Engineer: How does a nanobody hold a patch of loops and helix ends where greasy side chains sit among charges and exposed backbone? The target is a response regulator from Rhizorhabdus, possibly just one domain of it.

Target: MDSQSRDSVVLRMKILFIDDDRMLLGVVGEMLSGIGHQVEMISDPYEAILYSQNKLFDIDLIIADIHMPKMSGITVVRKIREMHPDVAAIFLTGNVDIAVPGTVLRKPCTLAGLEKAIAEVAGGRRQGMVFQA

Starting nanobody: QVQLQESGGGLVQAGGSLRLSCAASGQTGSIIKMGWFRQAPGKEREFVALIYSSDGSTYYADSVQGRFTISRDNAETTVYLQMNSLKPEDTAVYYCAARVRRPDGGRPPITYWGQGTQVTVSS

Backbone model:
């Protein structure tokens, strides 16, 4: 129990959370902030891209809804990675199921599901990086 | 794992130039990018410029585009910020930052900050 608690204490991320559903954005954003993450919540994908270019040096994680009217979450993440190529991504979907380049989390989101997805992205994806130890 | 030391700050008249340096030491082979930020009294810290280690690509805040240039030495352990056509609005503490891959390959990368160097631009 103490080793698990010690490991989870070091995991604090700067998260850019992008979803055009403002109610979901607020609820999930508050969940993430409540467990210690620094969360920027943006409903407009063009504003999110601009924010990443002008305001954030060290985005650790993008959480993005896949299906947004103005721009898909997949496209948003690709554009953000032009400046932040090392940033991890979790994609939210209300539905199944197309091949997505990254971790997928089904809506509705629970805090436990979010924490698990974040932990997997933070630790369990070493083989998916450019380097191998 | 990485330490950053800024230097080159000071007092300069408007229209003048100043060059900041940021020397990185420690595990510098794992640096992904380095950059400069600034914080004026009573304001939030804001992005100024960054440079990627992999290909040397640079990006600038709109407020400094065309006046400031970020560059690096050949060893890529020191980055510079050449600041030309300085304005009183550029007065701030300037911070160097580096984003560094973790040794175990885990995420996220770690961000290290320098202590800051004061730049004051008088009219």
């Amino acid at each position: 129990m103490d080793s698990q608690s010690r490991d989870s204490v070091v995991l604090r991320m700067k998260i850019l959370f992008i979803d055009d559903d403002r109610m979901l954005l607020g609820v999930v954003g508050e969940m993430l902030s409540g467990i210690g993450h620094q969360v920027e919540m943006i409903s407009d994908p063009y504003e999110a891209i601009l924010y990443s270019q002008n305001k954030l040096f060290d985005i650790d994680l993008i959480i993005a809804d896949i299906h947004m009217p103005k721009m898909s979450g997949i496209t948003v993440v690709r554009k953000i990675r032009e400046m932040h190529p090392d940033v991890a991504a979790i994609f939210l979907t209300g539905n199944v199921d197309i091949a997505v380049p990254g971790t997928v989390l089904r809506k509705p989101c629970t805090l436990a599901g979010l924490e698990k997805a974040i932990a997997e992205v933070a630790g369990g994806r070493r083989q998916g990086m450019v380097f191998q130890a | 794992q990485v330490q950053l030391q800024e230097s080159g700050g000071g007092l300069v008249q408007a229209g003048g130039s100043l060059r900041l340096s940021c020397a990185a030491s420690g595990q510098t082979g794992s640096i992904i990018k380095m950059g400069w930020f600034r914080q004026a009294p009573g304001k939030e810290r804001e992005f100024v410029a960054l440079i990627y280690s992999s290909d040397g690509s640079t990006y600038y805040a709109d407020s400094v585009q065309g006046r400031f240039t970020i560059s690096r030495d050949n060893a890529e352990t020191t980055v510079y910020l050449q600041m030309n056509s300085l304005k009183p609005e550029d007065t701030a503490v300037y911070y160097c930052a580096a984003r560094v891959r973790r040794p175990d390959g885990g995420r996220p990368p770690i961000t290290y900050w320098g202590q800051g160097t004061q730049v004051t631009v008088s009219s």

Analyst: It has to cover the nonpolar parts while replacing the water that polar groups lose. All structures and outcomes here are computed by structure prediction, not measured. Numbering is sequential along each chain, with no antibody scheme. Each variant is compared with the parent, the best design so far.

Engineer: In the binder's CDR2, Tyr52 lies against target Met83 and Pro85 and hydrogen-bonds to the Met83 backbone, while Ser57 has no steady contact. Which way do Tyr52Phe and Ser57Arg together shift predicted affinity?

Analyst: Upward; this becomes the parent. Phe52 keeps the packing without the hydroxyl, Arg57 reaches the backbone of target Glu82, and binder Thr111 gains a hydrogen bond to the target's Phe57 backbone. The ring may be sufficient at 52, but neither mutation can be credited alone.

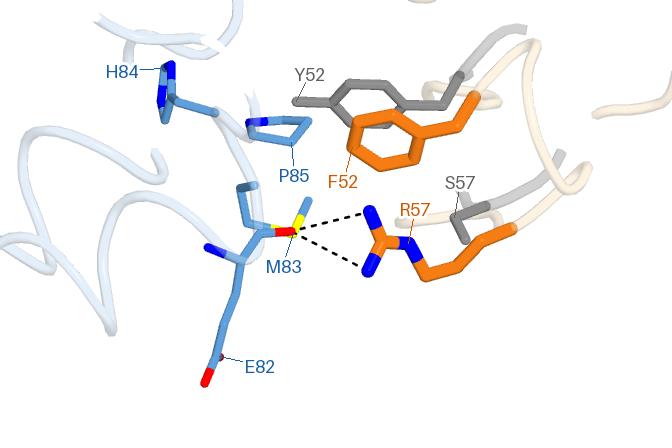
Tyr52Phe and Ser57Arg near target Glu82, Met83, His84 and Pro85, with old side chains gray, new ones orange and target residues blue. Each close-up shows one of several predicted models, with close polar atoms joined by dashes; the description keeps to bonds found in a majority of the models.

Engineer: Binder Ile32 in CDR1 grazes target Asp86, and Pro108 in CDR3 rests on target Met13 and Asp60. Is Ile32Val with Pro108Ala likely to hurt?

Analyst: Yes, it likely hurts, so the parent stays. The pose shifts: Val32 meets target Pro85, and Ala108 keeps Met13 and forms a backbone hydrogen bond with target Val121. Despite new contacts elsewhere, binder Arg107 loses its backbone pairing with target Ala122. Either mutation could be responsible.

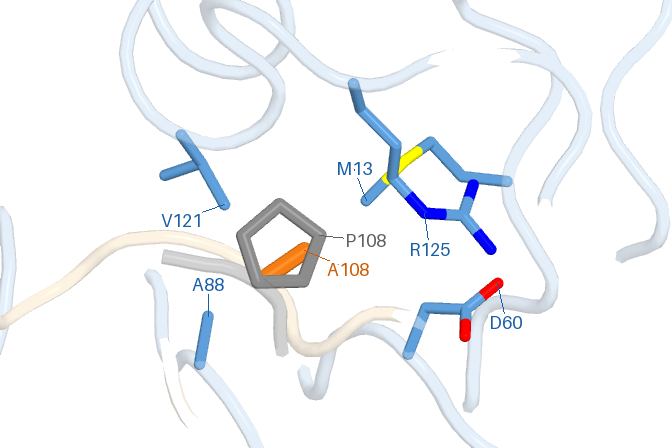
Pro108Ala near target Met13, Asp60 and Val121, with the old binder laid onto the new pose.

Engineer: Binder Lys33 in CDR1 lies along target Phe57 and hydrogen-bonds to the backbone of target Leu56 and Met83. Up, down or flat after Lys33Ala?

Analyst: Sharply down in the prediction, and not kept. The model cannot place the binder reliably. A methyl group presumably replaces neither lysine's long contact with the ring nor its amine's bonds to backbone carbonyls.

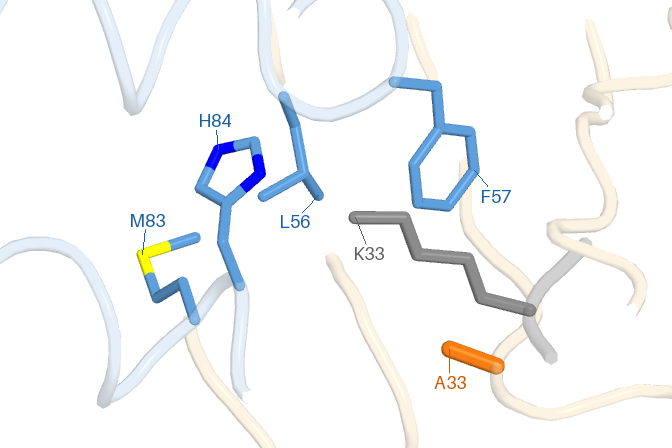
Lys33Ala with target Leu56, Phe57, Met83 and His84.

Engineer: Binder Ala98 in CDR3 only brushes target Phe57. Predict the direction for Ala98Glu.

Analyst: Upward; affinity likely rises, and Glu98 is carried forward. It too only brushes Phe57, so the contacts don't explain the gain.

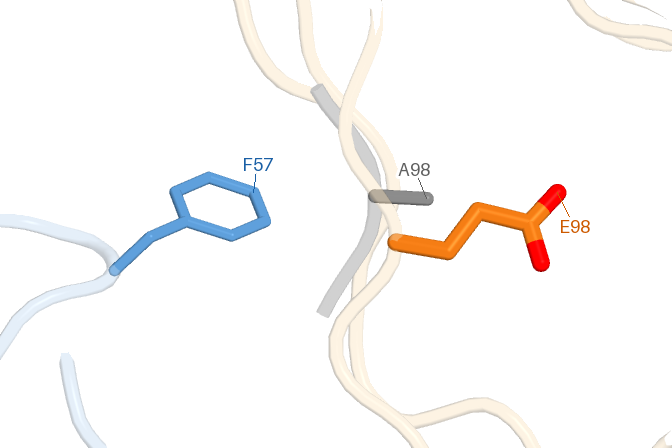
Ala98Glu beside target Phe57.

Engineer: Binder Pro109, also in CDR3, makes marginal contact with target Asp60. Would Pro109Asn harm the interaction?

Analyst: No, it is expected to help, and it joins the parent. Asn109 hydrogen-bonds to target Asp86, and binder Arg107 gains a bond to that residue's backbone. Asparagine can donate hydrogen bonds where proline cannot, which plausibly suits this acidic spot.

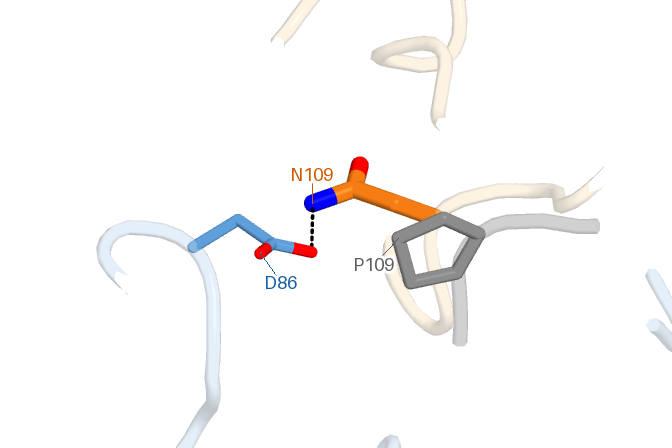
Pro109Asn beside target Asp86.

Engineer: Binder Lys33 still touches target Phe57 and bonds to the Leu56 and Met83 backbone. Is binding up, down or flat with Lys33His?

Analyst: Predicted to be far down, so lysine stays. His33 keeps Phe57 and the Met83 bond but misses Leu56, and the pose moves. Binder Ile32 and Arg99 lose their contacts with target Asp86, and Arg107 its packing on target Ala122. A shorter, mostly neutral ring seems unable to stand in for a flexible, charged chain.

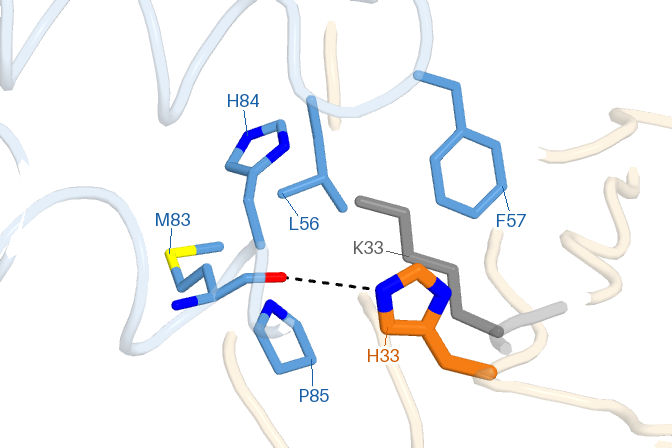
Lys33His with target Leu56, Phe57, Met83 and Pro85.

Engineer: Binder Glu98 has just a glancing contact with target Phe57. Where does reversing it, Glu98Ala, take affinity?

Analyst: Downward; affinity likely drops, and Glu98 remains. Alanine makes the same faint contact. Glutamate is thus preferred with or without Asn109, perhaps through an effect on CDR3's shape that the contacts don't reveal.

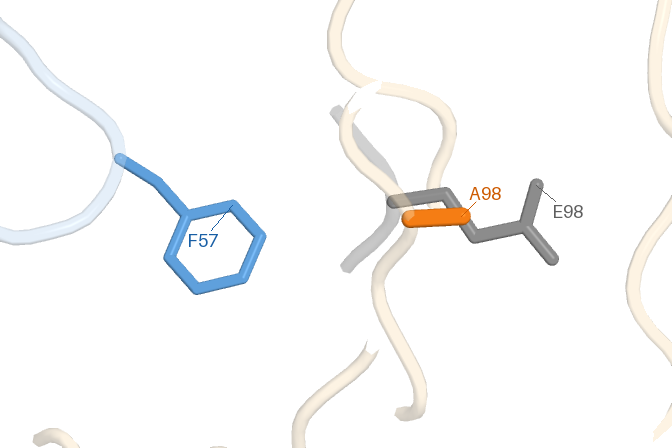
Glu98Ala beside target Phe57.

Engineer: Take Lys33Gln with Gly35Phe in CDR1. The lysine bridges the target's Leu56 and Met83 backbone beside Phe57, and the glycine hardly meets that ring. Is the pair likely to hurt?

Analyst: Yes, the predicted loss is large, and both are dropped. No dependable pose emerges. Glutamine lacks lysine's charge and some of its reach, and phenylalanine could crowd the space by target Phe57, but their effects can't be separated.

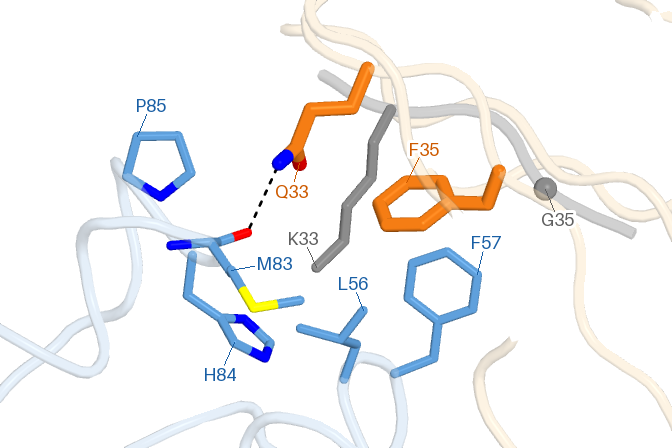
Lys33Gln and Gly35Phe with target Leu56, Phe57, Met83 and Pro85.

Engineer: Lys33Met puts an unbranched, nonpolar chain where the binder's lysine contacts target Phe57 and the nearby backbone. Up, down or flat?

Analyst: Steeply down, as modelled, leaving the parent unchanged. Met33 still covers Phe57 but makes no backbone bonds. Binder Arg101 gains a salt bridge to target Asp86, while Arg99 loses its own, and Ile32 and Arg107 lose packing. Similar shape without the amine appears insufficient.

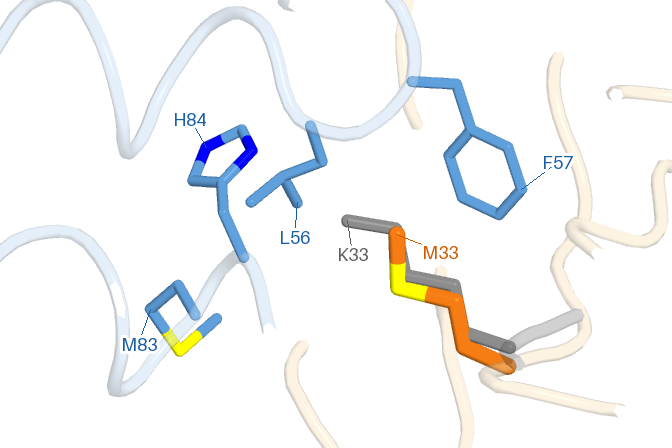
Lys33Met with target Leu56, Phe57, Met83 and His84.

Engineer: Which direction do you predict for Lys33Ile, a branched chain in place of those contacts with target Leu56, Phe57 and Met83?

Analyst: Downward; affinity likely falls a long way, so it is set aside. Ile33 touches target Phe57 and Pro85, but binder Leu50 leaves Phe57, Arg99 loses target Asp86 and Arg107 comes off target Ala88. Added nonpolar contact apparently doesn't pay for the missing hydrogen bonds.

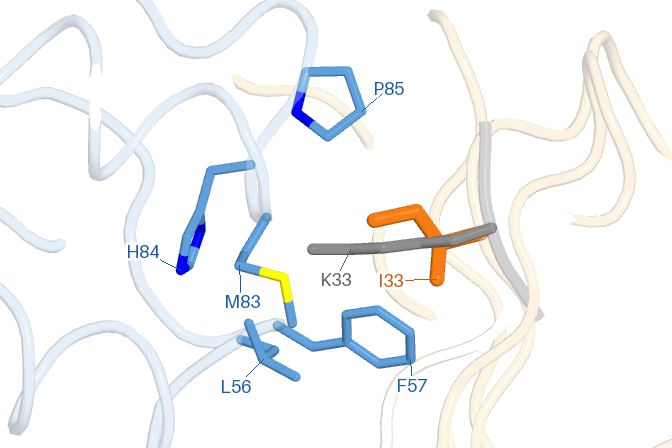
Lys33Ile with target Leu56, Phe57, Met83 and Pro85.

Engineer: Binder Thr111 in CDR3 sits against target Phe57 and hydrogen-bonds to its backbone. Would Thr111Phe damage the interaction?

Analyst: Yes, it probably does, and threonine is retained. Phe111 only skims target Phe57 and Asp58, the hydrogen bond is gone, and binder Pro108 slips off target Met13. The position seems to suit a small polar side chain better than a bulky ring.

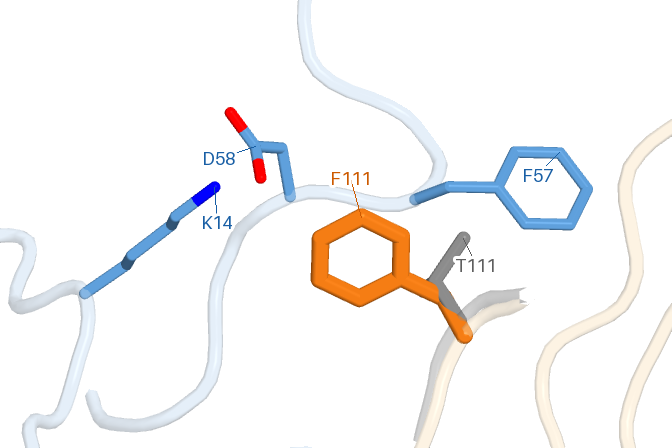
Thr111Phe near target Lys14, Phe57 and Asp58.

Engineer: Binder Pro108 leans on target Met13 and Asp60. Up, down or flat for Pro108Ala by itself?

Analyst: Down, by prediction, so proline stays. Ala108 scarcely reaches Met13, and neighbouring Arg107 loses its bond to the target's Asp86 backbone and its packing on Ala88 and Ala122. Arg107 loses contact in both variants with Ala108, suggesting that proline's rigidity holds it in place.

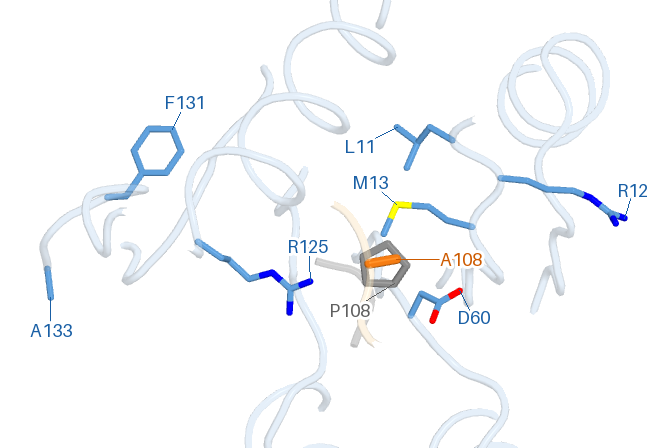
Pro108Ala near target Leu11, Arg12, Met13 and Asp60.

Engineer: Binder Arg99 in CDR3 lies on target Phe57, bonds to the target's Ile59 backbone and forms salt bridges with Asp60 and Asp86. How should Arg99Tyr shift affinity?

Analyst: Downward; the expected drop is large, and Arg99 is kept. Tyr99 retains only the Phe57 contact, and binder Asn109 loses its bond to target Asp86. Binder Arg101 and Arg107 now pair with Asp86, yet don't make up the loss. The positive charge probably needs to sit at 99, within reach of both aspartates.

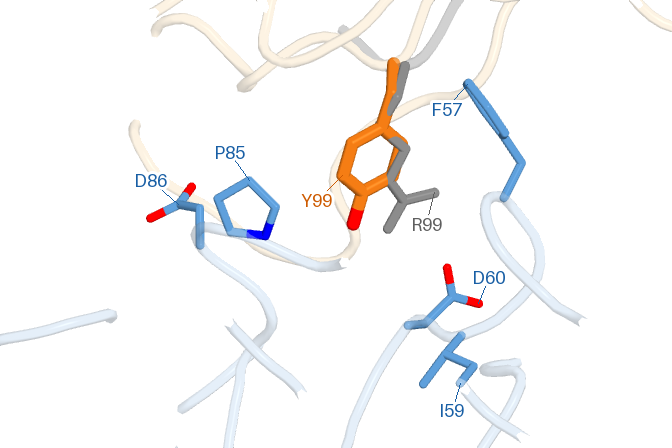
Arg99Tyr with target Phe57, Ile59, Asp60 and Asp86.

Engineer: Is Lys33Leu likely to hurt, given the binder lysine's packing on target Phe57 and bonds to the Leu56 and Met83 backbone?

Analyst: Yes, it likely hurts badly, and the parent stands. The binder has no convincing placement. As with the other replacements, the probable cause is the loss of a long chain ending in a charged hydrogen-bond donor.

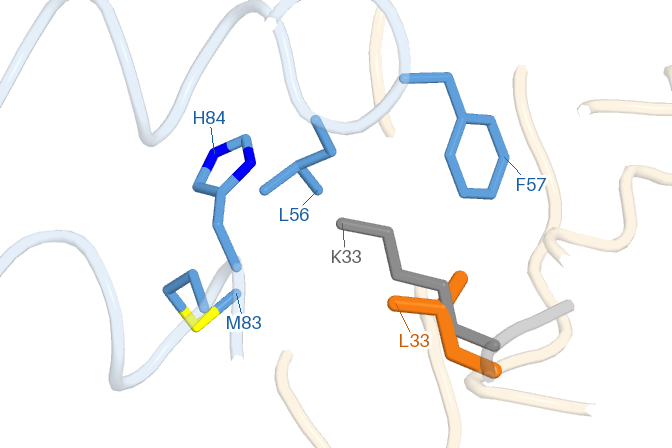
Lys33Leu with target Leu56, Phe57, Met83 and His84.

Engineer: Binder Asp55 in CDR2 has no lasting contact with the target. Up, down or flat after Asp55Ser?

Analyst: Up in the prediction, making this the parent. Ser55 makes no steady contact either. Binder Lys33 trades its bond to the target's Leu56 backbone for bonds to the Phe57 backbone and His84. Binder Phe37 takes over target Leu56 from Phe47, and Leu50 leaves Phe57. Removing a negative charge may help near an acidic site, but any effect looks indirect.

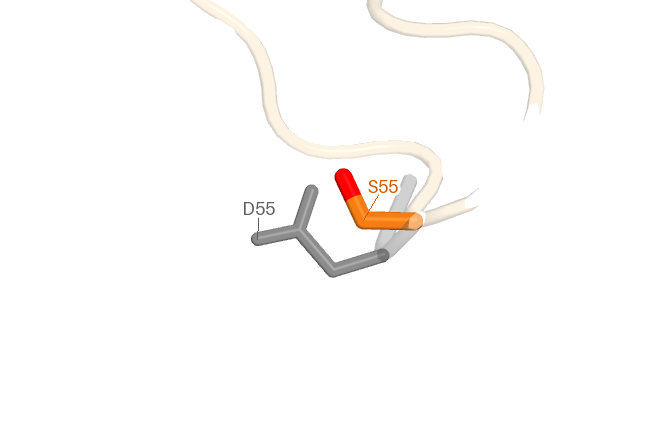
Asp55Ser, with no target residue close enough to be drawn.

Engineer: Which design is best overall?

Analyst: That one, carrying Tyr52Phe, Asp55Ser, Ser57Arg, Ala98Glu and Pro109Asn. It is predicted to bind far better than the start, with a confidently modelled interface.

Final nanobody: QVQLQESGGGLVQAGGSLRLSCAASGQTGSIIKMGWFRQAPGKEREFVALIFSSSGRTYYADSVQGRFTISRDNAETTVYLQMNSLKPEDTAVYYCAERVRRPDGGRPNITYWGQGTQVTVSS

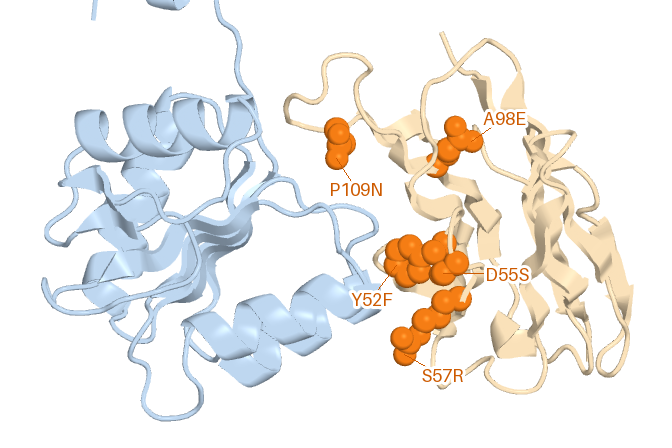
The whole final complex, target pale blue and binder pale orange, with side chains that differ from the start as orange spheres.

Engineer: So what does this target want from a binder?

Analyst: The predictions favor surrounding target Phe57 and supplying hydrogen-bond donors to the backbone and aspartates nearby. Binder Lys33 and Arg99 do both, lying along the ring and ending in positive charges. Binder Phe37, Ala97 and Trp113, none of them varied, add to the enclosure, along with a small, polar Thr111.

Around that core, the models favor asparagine at binder 109 for target Asp86, and proline at 108, apparently to brace Arg107. An aromatic ring at 52 covers target Met83 and Pro85, though Phe52 appears only together with Arg57, whose Glu82 bond is absent from the final interface. Glu98 and Ser55 are preferred without clear contacts to explain them.

The predictions argue most strongly against replacing Lys33 or putting tyrosine at 99, and also against a bulky ring at 111 or alanine at 108. In these models, touching target Phe57 does not compensate for giving up the polar contacts around it.